Stepwise substitutions in a minibinder against an oyster scavenger receptor

Target sequence: MIEEKVFRRSFEVTVLIFFFVTIIRCGREKDSVVCIAGEALDKEANSCKPCPPGYFGFNCNESCPQGNYGNGCQSLCPQACRNTCDFITGKCLQPGNGHEKKLDH

Starting binder sequence: NHLSRRARRILELVEGIGGSSEEEIQEILRMVDEIADDPGAVLILLEAIQAKMSAAKHEPGGPEKFRKLFRVQKRLAELQKEAKRRAQQ

Co-folded model of the target and the binder:
């Protein structure tokens, strides 16, 4: 036995919702400044600026991966503290001992 | 659908970017420049590259891969800004 009230209510409500949503979307503002991944809005300059040191992603919401730091996460942690440095400044969280063997280069 | 071929080729090359030479990265950047007239593809690639940059956190050699991915993302970001500037003229 098919439930009539689900069929009837879904059809009428869906049509009304789609109609109103369509009208609202046509009136959206288009002059806002929208920043891409790796940048955030600087409200004082009304422009996009690169993420501060230690951050990346949309709205700068992600911290640098372990082993990277600084602006654009482009700096690599020192070899003495590989993957264990402050993601903003690059300071070693666990200083190396200098025991690392040198590779022949 | 022009989006599929060029954008897919770039994504394939980017998947192995951690092992890519400087010459290979420059070729990827040239291919990115060739899609400058397709803002839809640029946006799709920007989102995909961002996801790969987030994933690099857990990979061996991840920090170098992250740096290489950032170079591609930065070039795509420049193309998107240029496309928006031209559309507003």
């Amino acid at each position: 036995m098919i439930e009539e009230k689900v069929f009837r209510r879904s059809f009428e409500v869906t049509v009304l919702i789609f109609f109103f949503v369509t009208i609202i979307r046509c009136g959206r503002e288009k002059d806002s400044v929208v920043c891409i991944a790796g940048e955030a809005l600087d409200k004082e300059a009304n422009s996009c600026k690169p993420c501060p040191p230690g951050y990346f992603g949309f709205n700068c919401n992600e911290s640098c991966p372990q082993g990277n730091y600084g602006n654009g996460c482009q700096s690599l942690c020192p070899q003495a503290c590989r993957n264990t440095c402050d993601f903003i400044t690059g300071k070693c969280l666990q200083p190396g001992n200098g025991h690392e063997k040198k590779l022949d280069h | 659908n022009h989006l599929s071929r060029r954008a897919r080729r770039i994504l394939e090359l980017v998947e192995g970017i951690g092992g890519s030479s400087e010459e290979e990265i420059q070729e990827i950047l040239r291919m990115v420049d060739e899609i400058a007239d397709d803002p839809g593809a640029v946006l799709i690639l920007l989102e995909a590259i961002q996801a790969k940059m987030s994933a690099a956190k857990h990979e061996p050699g991840g920090p170098e891969k992250f740096r290489k991915l950032f170079r591609v993302q930065k070039r795509l970001a420049e193309l998107q800004k240029e496309a928006k500037r031209r559309a507003q003229q």

The target was scavenger receptor class F member 1-like from Saccostrea cucullata, or possibly one domain of it. The 89-residue binder began with its third and fourth helices against a site made mostly of loops. Helix 3 lay over target Phe56, Phe58 and Glu62, while helix 4 met the target stretch from Pro65 to Leu76 and reached across to Ile36 and Glu39. All structures and binding outcomes here were predicted by computation, and none was measured. Each step made one substitution in the incumbent, the best design up to that point.

Step 1. After E64A, the binder was predicted to bind about as before. Binder Glu64, in helix 4, had only grazed target Leu76, and alanine made no lasting contact. Nearby, binder Arg67 traded a hydrogen bond to the backbone of target Gln74 for one to Asn68. The glutamate seemed to contribute little, and the starting design remained the incumbent.

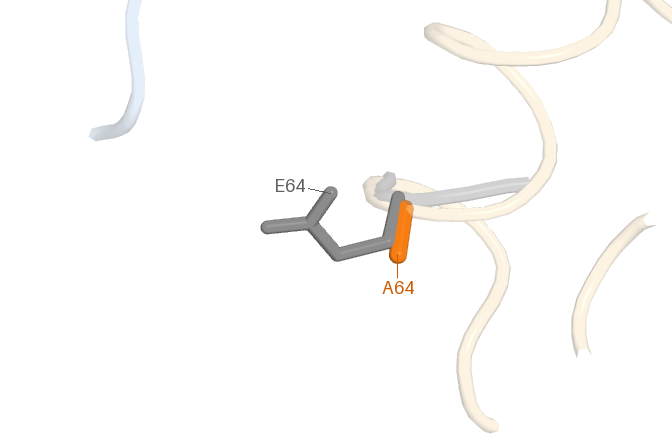
E64A with the old binder laid onto the new pose, the old side chain gray and the new one orange; target residues, blue in close-ups, are too distant to be drawn here. Dashes in these pictures mark polar contacts in a single prediction; the text goes by what most predictions agree on, which may be fewer bonds.

Step 2. For S54A, the computed call was worse. Binder Ser54, in helix 3, had hydrogen-bonded to target Glu62, and alanine lacks the hydroxyl needed to donate to that carboxylate. Losing the bond was a plausible cause, but the variant could not be placed reliably on the target, so its contacts were unknown. Serine was kept.

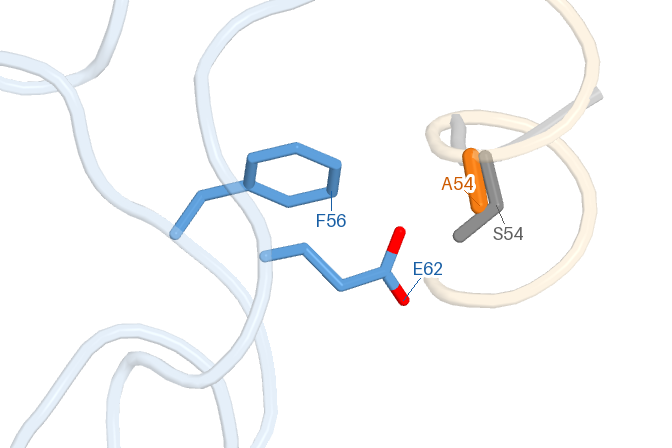
S54A, with the variant laid onto the earlier design's pose beside target Phe56 and Glu62.

Step 3. P63S appeared to improve predicted binding. Binder Pro63, in helix 4, had rested against target Gly67 and hydrogen-bonded through its backbone to Asn68. Serine gave up the Gly67 contact and made its own hydrogen bond to Asn68. Binder Lys57 exchanged its salt bridge with target Glu62 for a hydrogen bond to the backbone of target Ser63, and binder Arg67 lost its bond to the backbone of target Gln74. A small polar residue, less constrained than proline, may have let the helix settle better against this loop. The variant became the incumbent.

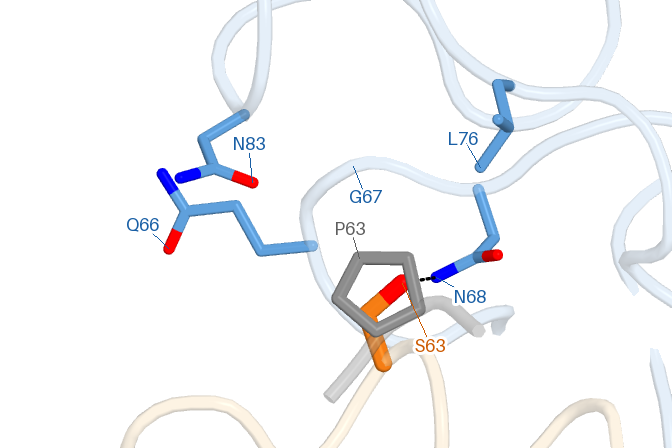
P63S with target Gln66, Gly67, Asn68, Leu76 and Asn83.

Step 4. After F70H, the binder showed a loss in modelled affinity relative to the incumbent. Binder Phe70, in helix 4, had lain against target Gly72 and Gln74. Histidine kept those contacts and added a hydrogen bond to Gln74. Glycine leaves the backbone exposed for a flat ring to cover, and the smaller, more polar imidazole probably covered it less well, at a cost the new bond did not repay. The substitution was dropped.

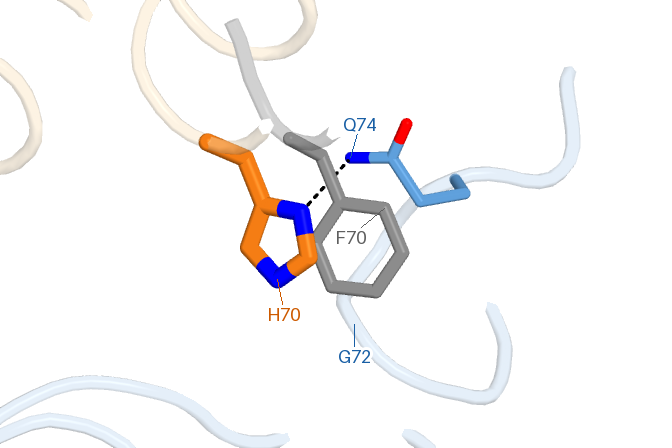
F70H with target Gly72 and Gln74.

Step 5. Following F66S, the binder was expected to hold the target less tightly. Binder Phe66, in helix 4, had nestled among target Phe56, Pro65 and Cys73, whereas serine scarcely reached Pro65. The pose shifted: binder Leu43 met target Phe58, and binder Leu46 moved from target Ile36 to Ala37 and Phe58. Binder Gln50 and Lys57 lost their packing against target Ala37 and Phe56, respectively. The new contacts apparently could not compensate for taking the ring out of a hydrophobic patch, and the incumbent stood.

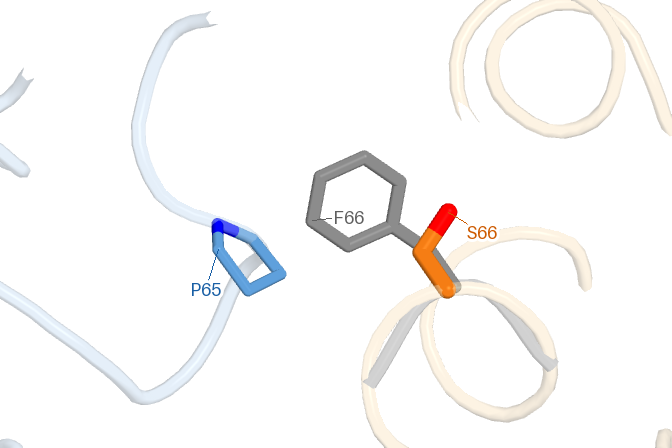
F66S near target Pro65, with the old binder laid onto the new pose.

Step 6. The predicted affinity of the L46N variant, set against the incumbent, came out ahead. Binder Leu46, in helix 3, had touched target Ile36. Asparagine preserved that contact, extended it to Ala37 and hydrogen-bonded to the Ala37 backbone. In helix 4, binder Gln80 came against target Ile36, and binder Lys81 gained a hydrogen bond to the backbone of target Cys48. An amide of roughly leucine's size can fill similar space while pairing with exposed loop backbone, which likely helped. L46N was carried forward with P63S.

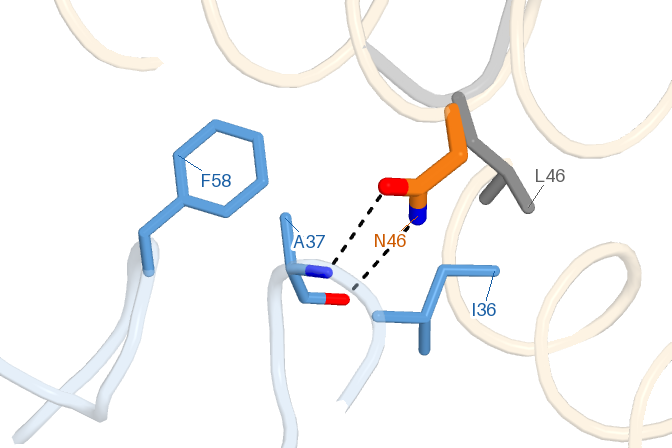
L46N with target Ile36, Ala37 and Phe58.

Step 7. After R67Q, the binder was predicted to bind far more loosely. Binder Arg67, in helix 4, had hydrogen-bonded to target Asn68 while lying along Gln74 and Leu76. Glutamine kept the packing but bonded to the Gln74 backbone instead. Binder Ser63 gained backbone-mediated bonds with target Gln66 and Asn68, and binder Lys57 switched from target Ser63 back to Glu62. Binder Asn46 lost its packing on target Ala37, and binder Lys81 its bond to target Cys48. Arginine's reach and guanidinium group may have steadied the wider interface, and it was retained.

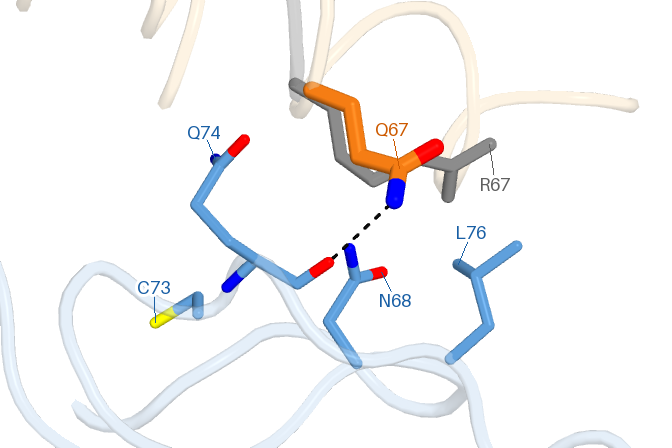
R67Q with target Asn68, Cys73, Gln74 and Leu76.

Step 8. For F66I, the computed call was far worse. Isoleucine kept the contact with target Pro65 but lost those with Phe56 and Cys73. Binder Arg67 and Lys81 also lost their hydrogen bonds to target Asn68 and Cys48, although new polar contacts joined binder Gln50, Lys57 and Ser63 to target Gly57, Glu62 and Asn68, respectively. Hydrophobicity alone seemed insufficient, since a short, branched side chain could not span the patch as the ring had. Phenylalanine stayed.

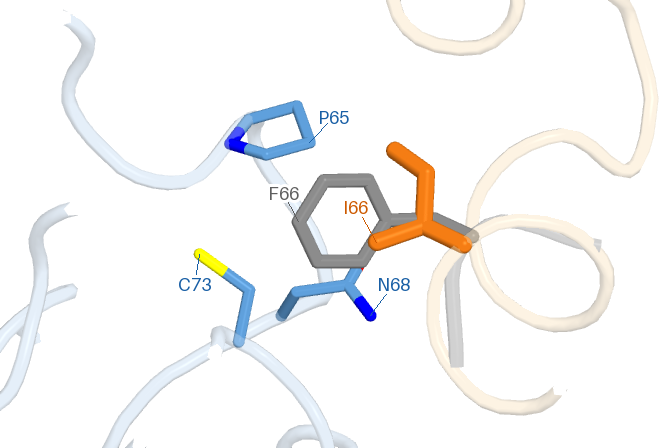
F66I with target Pro65, Asn68 and Cys73, the old binder laid onto the new pose.

Step 9. A77F appeared to impair modelled binding. Binder Ala77, in helix 4, had only brushed target Ile36 and Glu39. Phenylalanine lay along the whole target stretch from Ile36 to Glu39, and binder Gln73 gained a hydrogen bond to the backbone of target Ala37. However, binder Lys81 lost its salt bridge to target Glu39 and its bond to Cys48, and binder Asn46 no longer packed against target Ala37. The bulky ring may have displaced interactions worth more than those it made. It was not adopted.

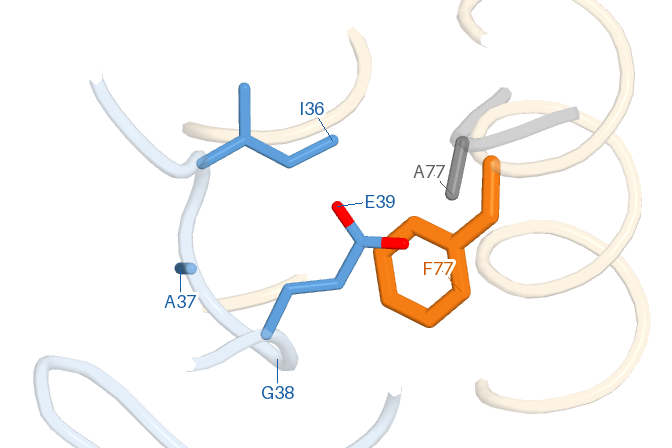
A77F with target Ile36, Ala37, Gly38 and Glu39.

Step 10. After E47N, the binder showed parity with the incumbent in predicted affinity. Binder Glu47, in helix 3, had leaned on target Phe58, and asparagine did likewise, though neighbouring binder Asn46 lost its packing against target Ala37. The contact with the aromatic ring did not seem to need a negative charge. The incumbent was unchanged.

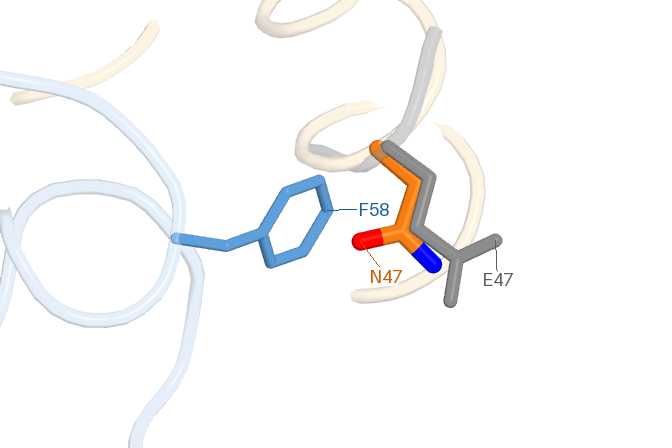
E47N with target Phe58.

Step 11. Following K81M, the binder was expected to bind less tightly. Binder Lys81 had formed a salt bridge with target Glu39 and a hydrogen bond to the backbone of Cys48, both strand residues. Methionine only skimmed them. It has similar length to lysine but no charge or side-chain donor, so the loss probably reflected the missing ammonium group. Lysine was kept.

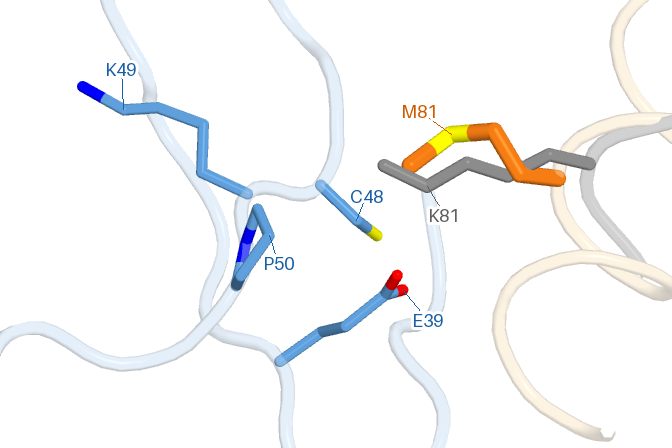
K81M with target Glu39, Cys48, Lys49 and Pro50.

Step 12. The computed affinity of the F66L variant came out far behind the incumbent's. No dependable pose emerged, so what became of the contacts between binder position 66 and target Phe56, Pro65 and Cys73 could not be read. Together with serine and isoleucine, leucine suggested that this patch needed the breadth and flatness of an aromatic ring. The variant was discarded.

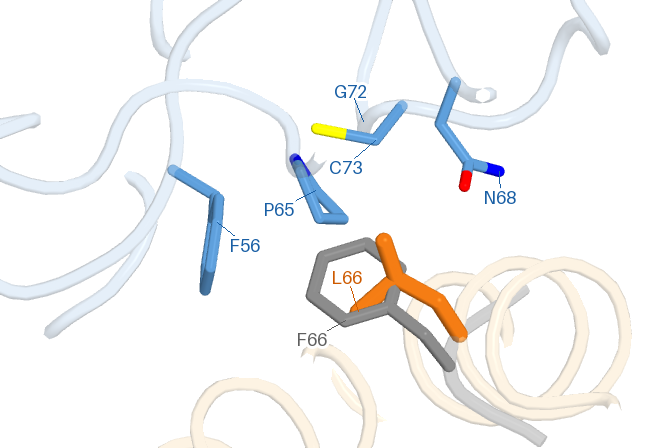
F66L with target Phe56, Pro65, Asn68, Gly72 and Cys73.

Step 13. After F70W, the binder was predicted to bind more tightly. Tryptophan lay against target Gly72 and Gln74, as phenylalanine had, while binder Lys81 lost its hydrogen bond to the backbone of target Cys48. The contact partners alone did not explain the gain. The broader indole may have covered the same surface more fully, which would fit the loss with the smaller histidine. F70W joined P63S and L46N in the incumbent.

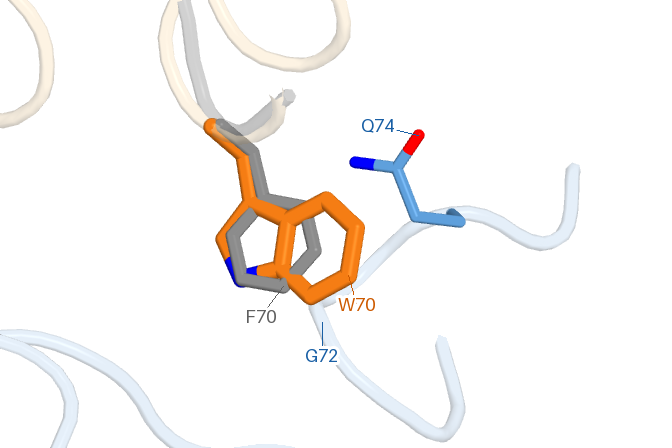
F70W with target Gly72 and Gln74.

Step 14. For K81R, the computed call was no real difference. Arginine maintained lysine's salt bridge with target Glu39, and binder Ala77 gained packing against the same glutamate. Read alongside K81M, this suggested that a positive charge mattered more than which side chain carried it. The incumbent kept its lysine.

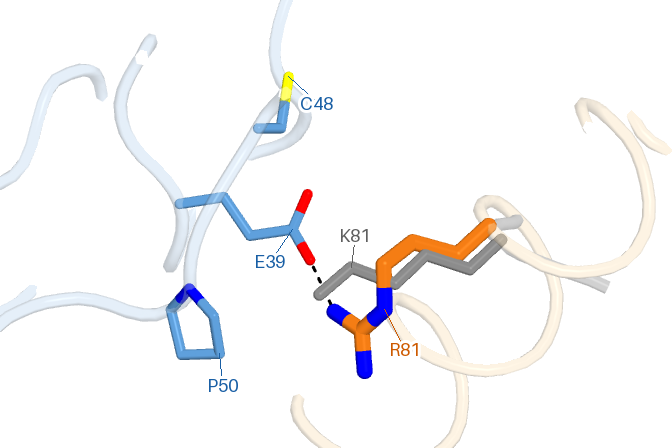
K81R with target Glu39, Cys48 and Pro50, the old binder laid onto the new pose.

Step 15. R67T appeared to impair predicted binding severely. In this incumbent, binder Arg67 hydrogen-bonded to target Asn68, made a backbone hydrogen bond to Gln74, and stretched along Gln74 and Leu76. Threonine retained only a bond to Asn68. Binder Lys57 again left the backbone of target Ser63 for Glu62, and binder Ser63 gained a backbone bond to target Asn68. Glutamine had kept the packing without the Asn68 bond, and threonine did the reverse, so the position probably needed both together. Arginine stayed.

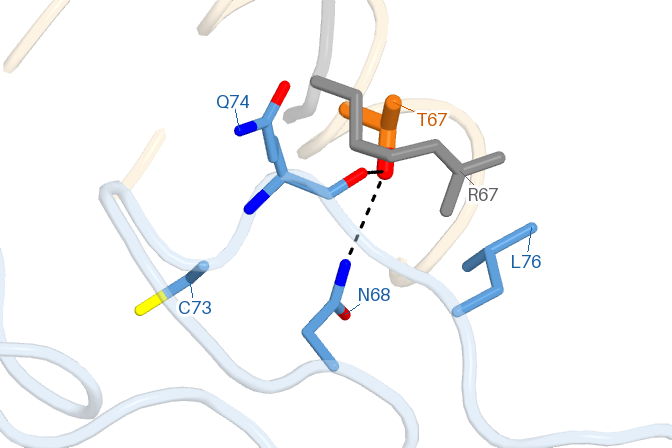
R67T with target Asn68, Cys73, Gln74 and Leu76.

Step 16. After E47N, now made in the design carrying F70W, the modelled affinity was on a par with the incumbent's. Where glutamate had rested on target Phe58, asparagine made only glancing contact, and binder Asn46 again lost its packing against target Ala37. Close packing from position 47 seemed dispensable. The substitution was not carried forward.

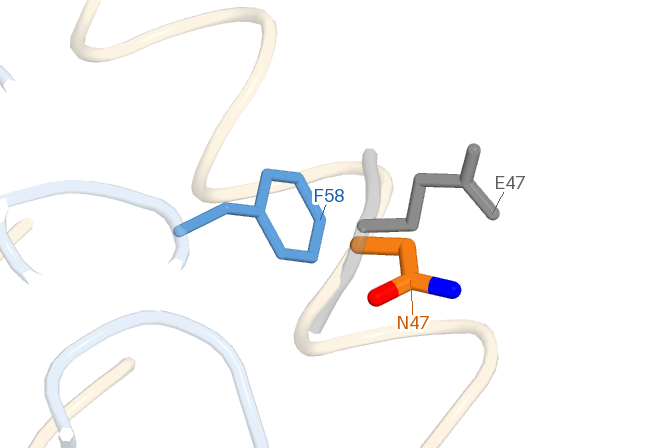
E47N beside target Phe58.

Step 17. Following P39A, the binder was expected to bind about as tightly as the incumbent. Neither proline nor alanine at this position in binder helix 3 made persistent contact with the target. Unlike the proline replaced at binder position 63, this one lay outside the interface, which probably explained the indifference. The incumbent stood.

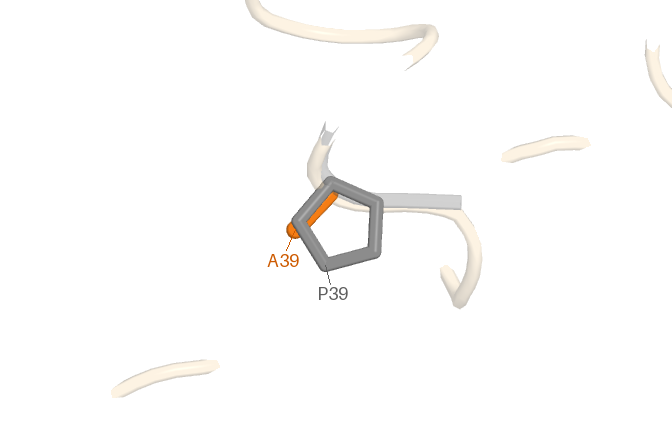
P39A, with no target residue near enough to be drawn.

Step 18. The predicted affinity of the E64A variant, set against the current incumbent, came out even. Binder Glu64 had no sustained contact with the target in this design, and alanine made none either. As in step 1, the side chain appeared to matter little despite its neighbours' roles at the interface. Glutamate was left in place.

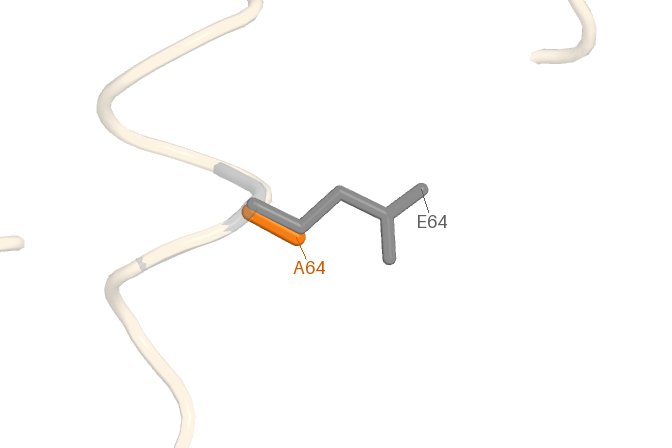
E64A, with no target residue close enough to be shown.

The best design overall was the one from step 13, carrying L46N, P63S and F70W. Its predicted binding was far better than the starting design's, and its interface was modelled with confidence.

Final binder sequence: NHLSRRARRILELVEGIGGSSEEEIQEILRMVDEIADDPGAVLILNEAIQAKMSAAKHEPGGSEKFRKLWRVQKRLAELQKEAKRRAQQ

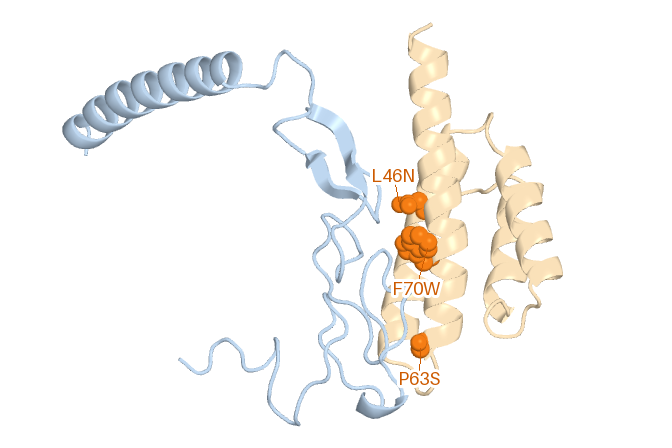
The whole final complex, with the target pale blue, the binder pale orange and the side chains that differ from the start as orange spheres.

The predictions favoured a binder anchored by Phe66 and Arg67 in helix 4. Position 66 did best with an aromatic ring spanning target Phe56, Pro65 and Cys73, and position 67 with a long side chain able to bond to target Asn68 while lying along Gln74 and Leu76. Around these, they favoured a broad aromatic at binder position 70 over target Gly72 and Gln74, serine at 63 beside target Asn68, and a positive charge at 81 facing target Glu39. In helix 3, they preferred asparagine at 46 for the backbone of target Ala37 and serine at 54 for target Glu62. Binder Gln50, Met53 and Lys57 also covered target Phe56 but were never varied, while binder positions 39, 47 and 64 tolerated the substitutions tried.

The predictions disfavoured aliphatic or small residues at binder position 66, shorter neutral ones at 67, histidine at 70, a bulky ring at 77, and removal of the hydroxyl at 54 or the charge at 81. An added contact was no guarantee of better predicted binding, particularly when it came at the expense of aromatic coverage or the salt bridge to target Glu39.